Edits to a nanobody against a cyanobacterial sliding clamp protein

A helical tyrosine marks the site examined here, among loops and strands of a DNA polymerase III beta sliding clamp C-terminal domain-containing protein from Cyanophyceae. Nothing is measured: all structures and binding outcomes are computed.

Target: MIPKQSETSFSIDRLCLLSAIERVALLSAKESRMVKISIGQKNLTVSTEGKDIGSGKESVEIESLEGEPMDLAFNIKYLTDILRTTGSSKVCFLANKPLSPVIVRPDGAEKTIFLVVPMQPRA

Starting nanobody: QVQLVESGGGLVQSGDSLRLSCTASGRISIIQSMGWYRQAPGKRRELVADIDMYDDPLYADSVKGRFTISRDNTKDTVYLQMNSLKPEDTAVYYCNAGYVGDPDQYWGKGTQVTVSS

Here is the predicted structure of the unmutated complex.
């Protein structure tokens, strides 16, 4: 089910985001299935759940933020596969509640969308 | 009313194998992840293994290479194959599940695994 409206949306450079996720995952001392995305007004921060080191963090500039900042977590493998698959220079994320499916829409690919179910943060 | 039912626990010797299973019922919603936590006496409950809806497993360092998690989506069932068991693996093992769009985590009642020397 594709949500009819979103509470938070933004656009981001695809390769910048992909590279940031890959670097953060690679620098983590422990294997992590999850990447955390903290969405701010002009940037988002990518990090993992590494407890053995200070978590690697990367900041990536975003565009066209609509709605409120929020935090999301995604499966690294699935999100990076989506980002590798599309050829678009930018992707738009459309999110509602933190645990509801998020739409990833490649710029200029009006018929192509991906649904990514956020992972639950651990307490 | 979500119910998680574990089976397969027991008493075994060091070096033996056991296979746990857990079936979720009471809800037709999509399971985001299912997995296993364990709690030994005097210790906090810790993650053992978890598998998400993308078939991506996650293991605690202490069990990596010895335990394998898998799932059967048609039955809402997760399995934990535990090989090369050690006395340190002795604990109550709890099934855990999360559902898409639901902030709550659901837990089984637990099954005892005891590994003797």
């Amino acid at each position: 089910m594709i949500p009819k409206q979103s509470e938070t949306s933004f656009s981001i450079d695809r390769l910048c985001l992909l590279s940031a996720i890959e670097r953060v995952a690679l620098l983590s001392a422990k294997e992590s299935r999850m990447v955390k995305i903290s969405i701010g007004q002009k940037n988002l921060t990518v990090s993992t759940e590494g407890k053995d080191i200070g978590s690697g963090k990367e900041s990536v500039e975003i565009e066209s933020l609509e709605g409120e900042p929020m935090d999301l977590a995604f499966n690294i493998k699935y999100l990076t596969d989506i980002l590798r698959t599309t050829g678009s220079s930018k992707v738009c994320f459309l999110a509602n509640k933190p645990l509801s499916p998020v739409i990833v829409r490649p710029d200029g690919a009006e018929k192509t969308i991906f649904l990514v179910v956020p992972m639950q943060p651990r307490a | 009313q979500v119910q998680l039912v574990e089976s397969g626990g027991g008493l075994v010797q060091s070096g033996d194998s056991l296979r746990l299973s857990c079936t979720a019922s009471g809800r037709i919603s999509i399971i985001q992840s299912m997995g296993w936590y364990r709690q030994a006496p005097g210790k906090r409950r810790e993650l053992v293994a978890d598998i998400d809806m993308y078939d991506d497993p996650l293991y605690a360092d202490s069990v990596k290479g010895r335990f394998t998690i898998s799932r059967d989506n048609t039955k809402d069932t997760v399995y934990l194959q535990m090989n090369s068991l050690k006395p340190e693996d002795t604990a109550v093992y709890y099934c855990n599940a999360g559902y898409v769009g639901d902030p709550d985590q659901y837990w089984g009642k637990g099954t005892q695994v005891t590994v003797s020397s």

Numbering is sequential along each chain. Edits are always to the binder, and each trial modifies the reference, the best design so far. The first reference is the starting nanobody, which has no reliable modelled placement on the target.

Trial 1. The G98Y, D102E variant should bind more tightly than the reference. A defined complex emerges, with CDR3 residue Tyr98 lying against target Arg122 and the Glu102 backbone hydrogen-bonding to target Gln120. The ring plausibly supplies surface that glycine lacks, although neither edit is tested alone. Both carry forward.

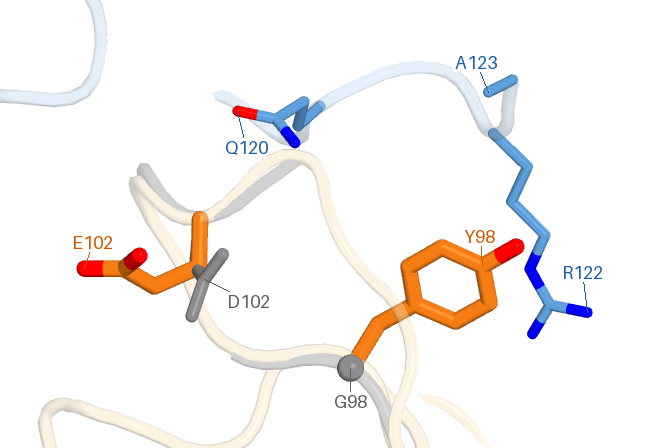
G98Y and D102E near target Gln120 and Arg122, the old binder overlaid on the new pose, with old side chains gray, new ones orange and target residues blue. Each close-up shows one of several predicted models, with close polar atoms joined by dashes; the text counts only contacts that most of the models share.

Trial 2. Following Q32G, D50Y, Y54V and L58T, predicted binding is much weaker, with no dependable pose. In the reference, CDR1 residue Gln32 contacts target Met119 and Gln120. In CDR2, Asp50 forms salt bridges with target Arg33 and Arg122, Tyr54 rests against target Asn75 and Tyr78, and Leu58 against target Glu31 and Arg33. Charge and bulk change together, so no single edit can be blamed.

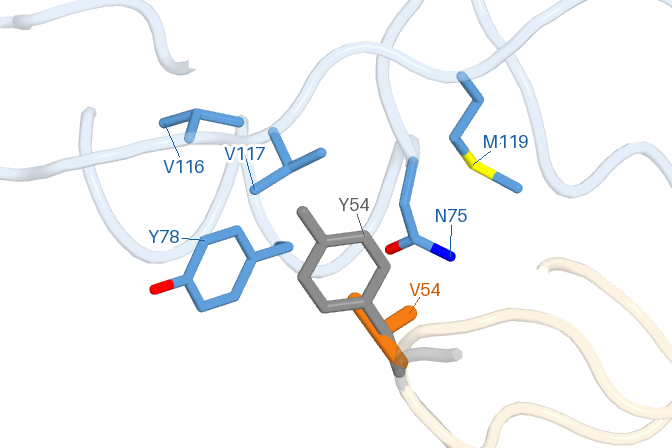
Y54V overlaid on the earlier pose, near target Asn75, Tyr78 and Val117.

Trial 3. The D56N variant's computed affinity falls sharply, and its placement becomes uncertain. Asp56 in CDR2 contacts target Arg33, hydrogen-bonds to target Asn75 and forms a salt bridge with target Lys77. Asparagine is similar in size but neutral, which suggests that the negative charge matters.

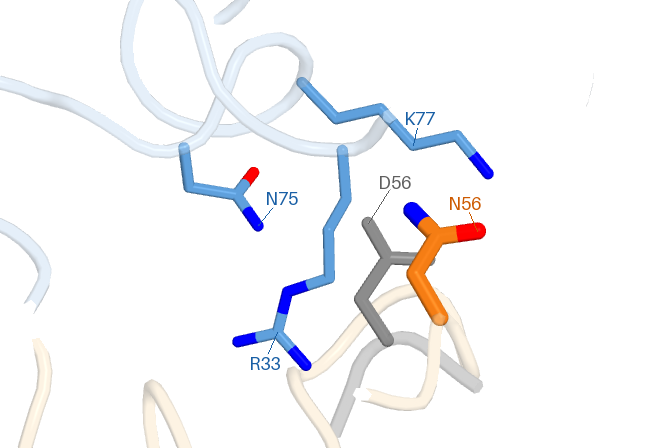
D56N with target Arg33, Asn75 and Lys77.

Trial 4. With D52E, the complex is expected to form far less readily. Asp52 in CDR2 fits against target Arg33 and Met119 and hydrogen-bonds to target Asn75. Glutamate preserves the charge yet yields no reliable pose, so its extra methylene probably exceeds the space available.

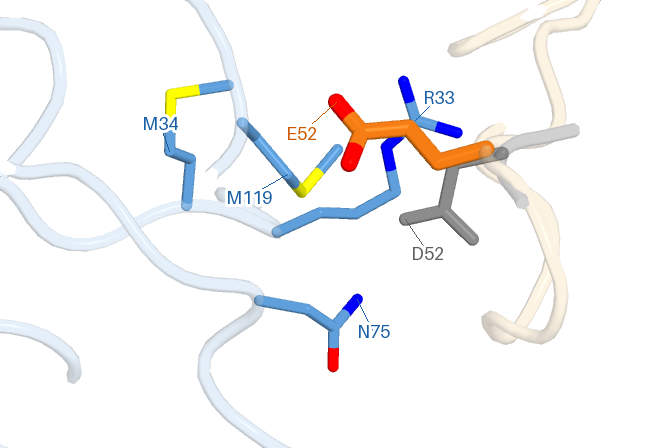
D52E overlaid on the earlier pose, near target Arg33, Asn75 and Met119.

Trial 5. The Y54R, Y98L, G101S, P103E variant should bind far less tightly than the reference, and it finds no settled position. Gly101 and Pro103 only graze target Leu99 and Gln120, respectively. Likelier causes are the loss of the Tyr54 and Tyr98 rings, or an arginine introduced near target Arg33 and Lys77.

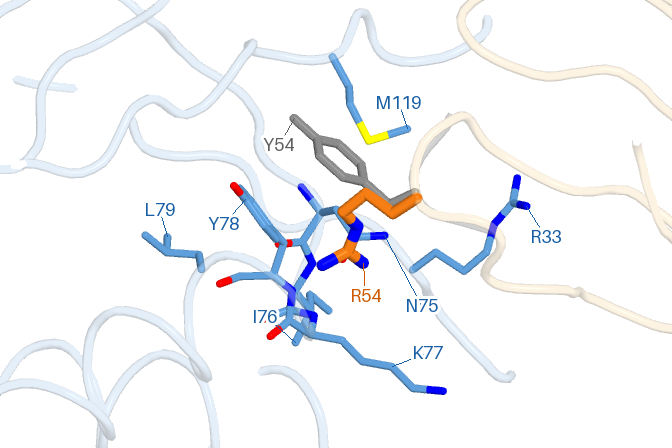
Y54R overlaid on the earlier pose, near target Arg33, Lys77 and Tyr78.

Trial 6. After Y54A, modelled binding is much weaker and the pose is unresolved. Tyr54 packs against target Asn75 and Tyr78 and hydrogen-bonds to the backbone of target Val117. Alanine offers neither ring nor hydroxyl. This isolated edit suggests that losing Tyr54 could suffice to explain trials 2 and 5.

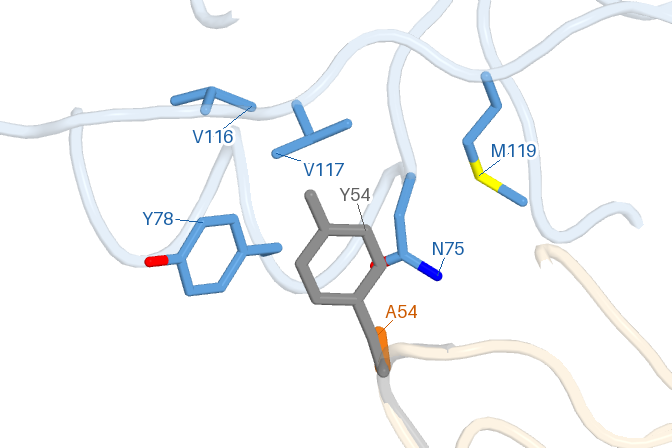
Y54A overlaid on the earlier pose, near target Asn75, Tyr78 and Val117.

Trial 7. With Q32N, Y98R, G101D and E102D, predicted affinity decreases, and no trustworthy pose remains. The reference has Gln32 and Glu102 hydrogen-bonded to target Gln120, and Tyr98 against target Arg122. Arginine at 98 may repel Arg122, but the edits' effects cannot be separated.

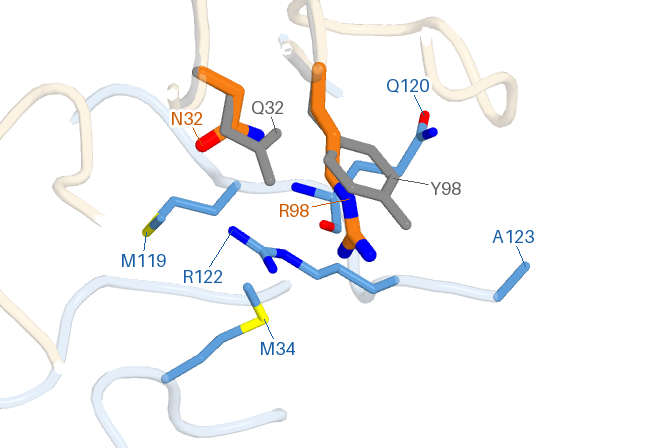
Y98R and Q32N overlaid on the earlier pose, near target Met119, Gln120 and Arg122.

Trial 8. Given Q32N, M53I, G101E and E102D, the complex is expected to form more readily. Asn32 hydrogen-bonds to the backbone of target Pro118, whereas Gln32 reached that of Gln120. Ile53 in CDR2 keeps methionine's contact with target Val117. Where glycine only brushed target Leu99, Glu101 hydrogen-bonds to target Ser100 and packs against it and Pro101. Asp102 gives up the Gln120 hydrogen bond, while Pro103 settles against target Leu99. The broader CDR3 contact may explain the gain, though no edit is isolated. All four carry forward.

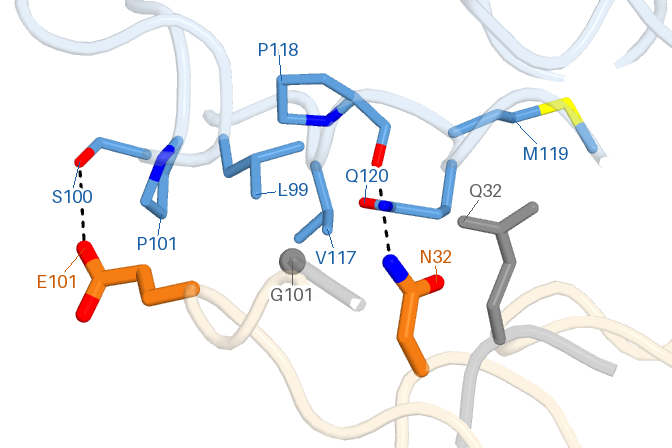
Q32N and G101E with target Ser100, Pro101 and Pro118.

Trial 9. The D52L variant should bind far less tightly than the reference, and its placement is unreliable. Leucine branches like aspartate but cannot hydrogen-bond to target Asn75 or complement target Arg33. Together with trial 4, this implies a need for both short reach and polarity.

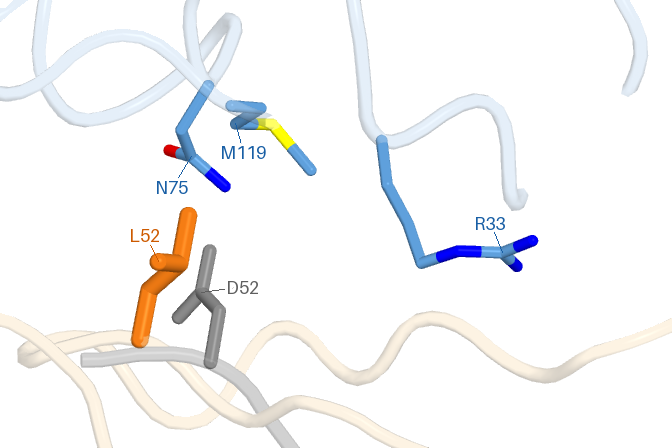
D52L with target Arg33, Asn75 and Met119.

Trial 10. Following I51Q, computed binding is much weaker, without a credible pose. Ile51 in CDR2 makes only slight contact with target Arg33, which does not explain the loss. Its hydrophobic side chain may instead support the loop from within.

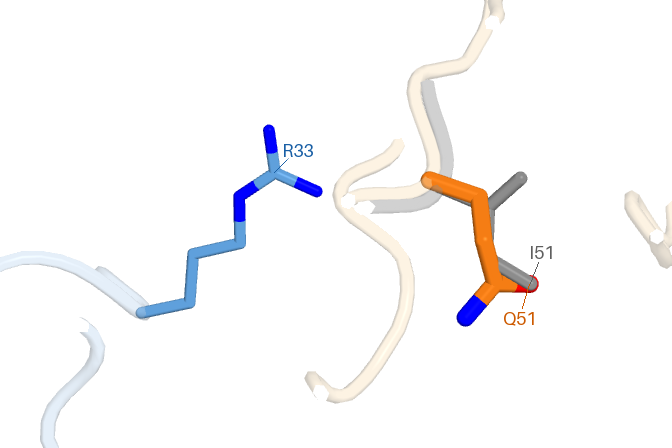
I51Q overlaid on the earlier pose, near target Arg33.

Trial 11. The S33T variant's predicted affinity increases. Ser33 in CDR1 has no persistent target contact, and Thr33 just reaches target Arg33. Elsewhere, Tyr98 gains a hydrogen bond to the backbone of target Gln120, while binder Tyr37 loses one to target Arg122. The added methyl may subtly reseat the loops. The edit carries forward.

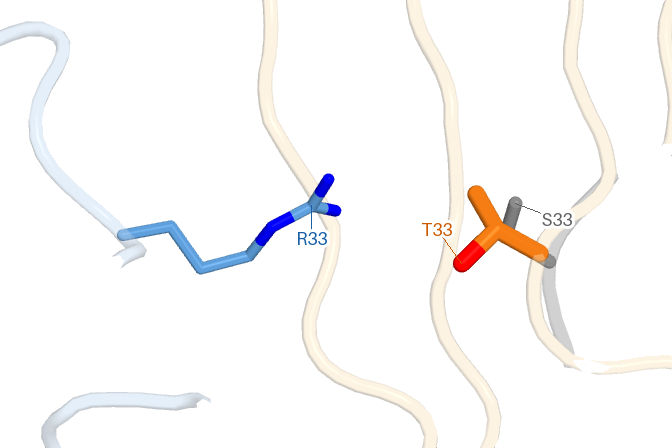
S33T with target Arg33.

Trial 12. With N32V, D52E, Y98I and D104R, the modelled complex forms far less readily and has no clear arrangement. Valine and isoleucine lack the polar groups with which Asn32 and Tyr98 can bond to the backbone of target Pro118 and Gln120. Asp104 in CDR3 only skims target Gln120. D52E, unfavorable alone in trial 4, could account for the result.

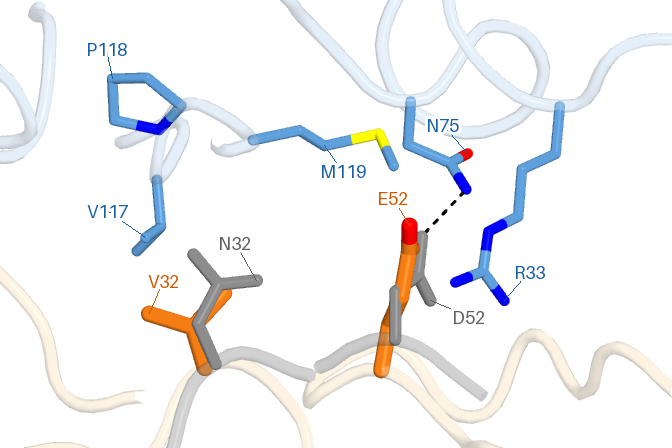
D52E and N32V with target Arg33, Asn75 and Pro118.

Trial 13. The I28D variant should bind about as well as the reference. Neither residue at this CDR1 position contacts the target consistently, which probably explains why the added charge is tolerated. The reference is unchanged.

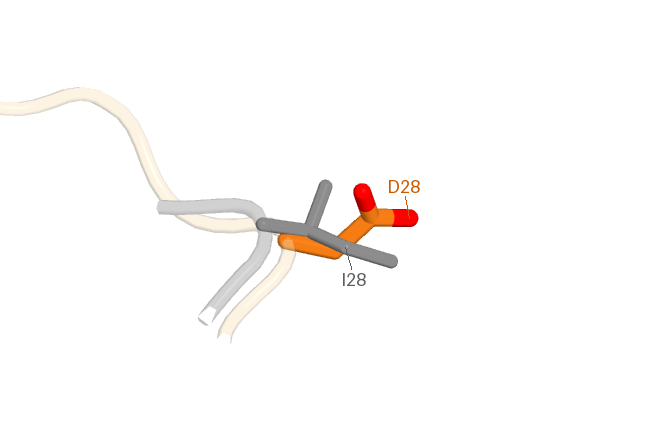
I28D, with no target residue close enough to be drawn.

Trial 14. After E101Y, predicted binding is much weaker. Tyrosine keeps the backbone hydrogen bond with target Leu99 and the packing against target Ser100 and Pro101, but loses the hydrogen bond to Ser100. A new salt bridge between binder Asp52 and target Arg33 does not compensate. The carboxylate at 101 appears more useful than bulk.

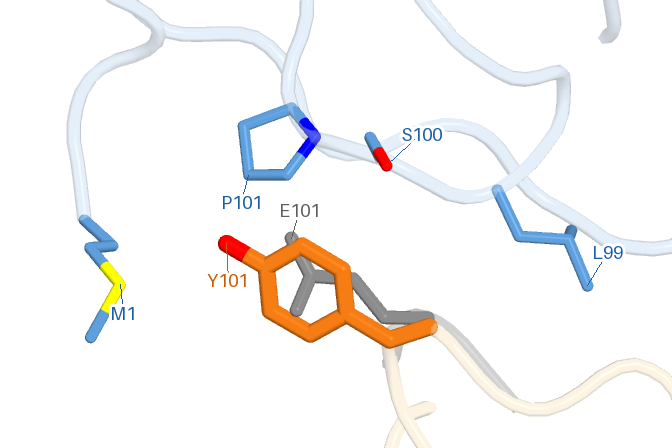
E101Y with target Leu99, Ser100 and Pro101.

Trial 15. The N32K variant's computed affinity drops steeply. Lysine loses the hydrogen bond to target Pro118 and finds no lasting partner. Binder Asp52 gains a salt bridge with target Arg33 but leaves Met119, while binder Tyr98 and Glu101 lose hydrogen bonds to the target backbone. The long, charged side chain seems to unsettle neighboring loops.

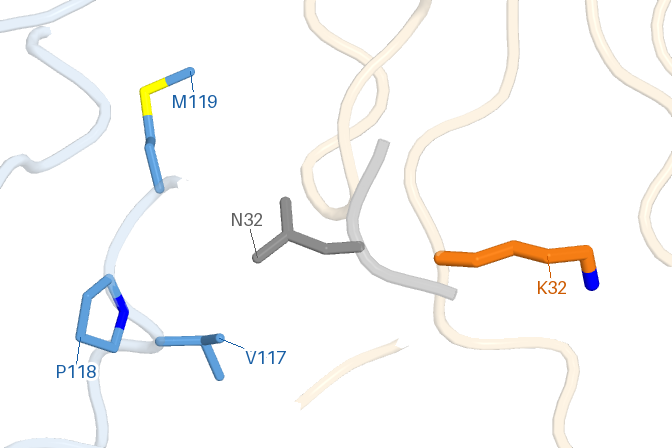
N32K with target Val117, Pro118 and Met119.

Trial 16. Given L58I, Y98S, E101L and D104S, the complex is expected to form far less readily, with no secure placement. The edits reshape Leu58's contact with target Arg33, remove the Tyr98 ring beside target Gln120 and eliminate the Glu101 carboxylate near target Ser100. The last loss echoes trial 14, though individual contributions remain unresolved.

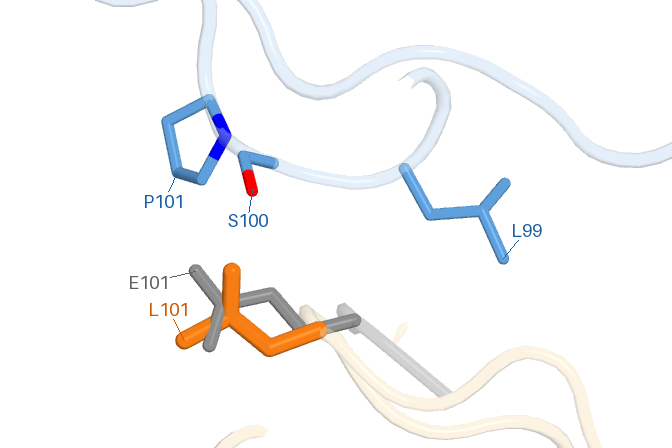
E101L with target Leu99, Ser100 and Pro101.

The best design is that of trial 11, carrying Q32N, S33T, M53I, G98Y and G101E, with position 102 back at aspartate. Its interface is confidently modelled, and its predicted binding is far stronger than the starting nanobody's.

Final nanobody: QVQLVESGGGLVQSGDSLRLSCTASGRISIINTMGWYRQAPGKRRELVADIDIYDDPLYADSVKGRFTISRDNTKDTVYLQMNSLKPEDTAVYYCNAYYVEDPDQYWGKGTQVTVSS

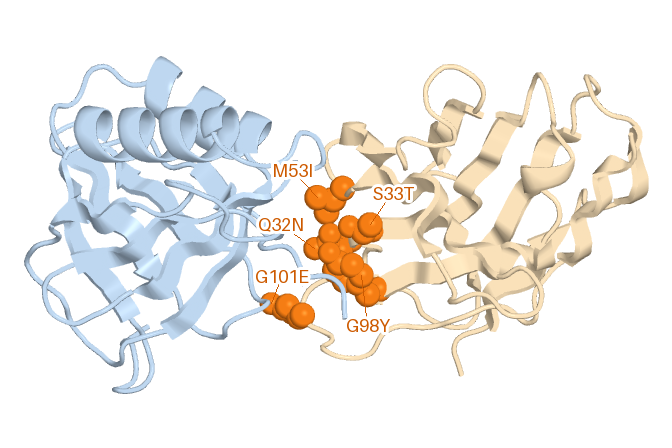
The final complex, with the target pale blue, the binder pale orange and side chains differing from the start as orange spheres.

The predictions favor an acidic CDR2 facing the target's basic residues: Asp56 for Lys77, Asp52 for Arg33 and Asn75, and Asp50, not tested alone, for Arg33 and Arg122. They favor Tyr54 against target Tyr78 and hydrogen-bonded to the Val117 backbone. Hydrophobic Ile53 and Val100 cover target Val117, while Leu58 and framework Leu47 meet target Arg33 and Arg122, respectively.

Around this core, the preferred binder has Asn32 and Tyr98 bonding to the backbone of target Pro118 and Gln120, Glu101 engaging target Ser100, and threonine at 33. The predictions argue against neutralizing Asp56, lengthening Asp52 or making it hydrophobic, truncating Tyr54, making Ile51 polar, and placing lysine at 32 or tyrosine at 101.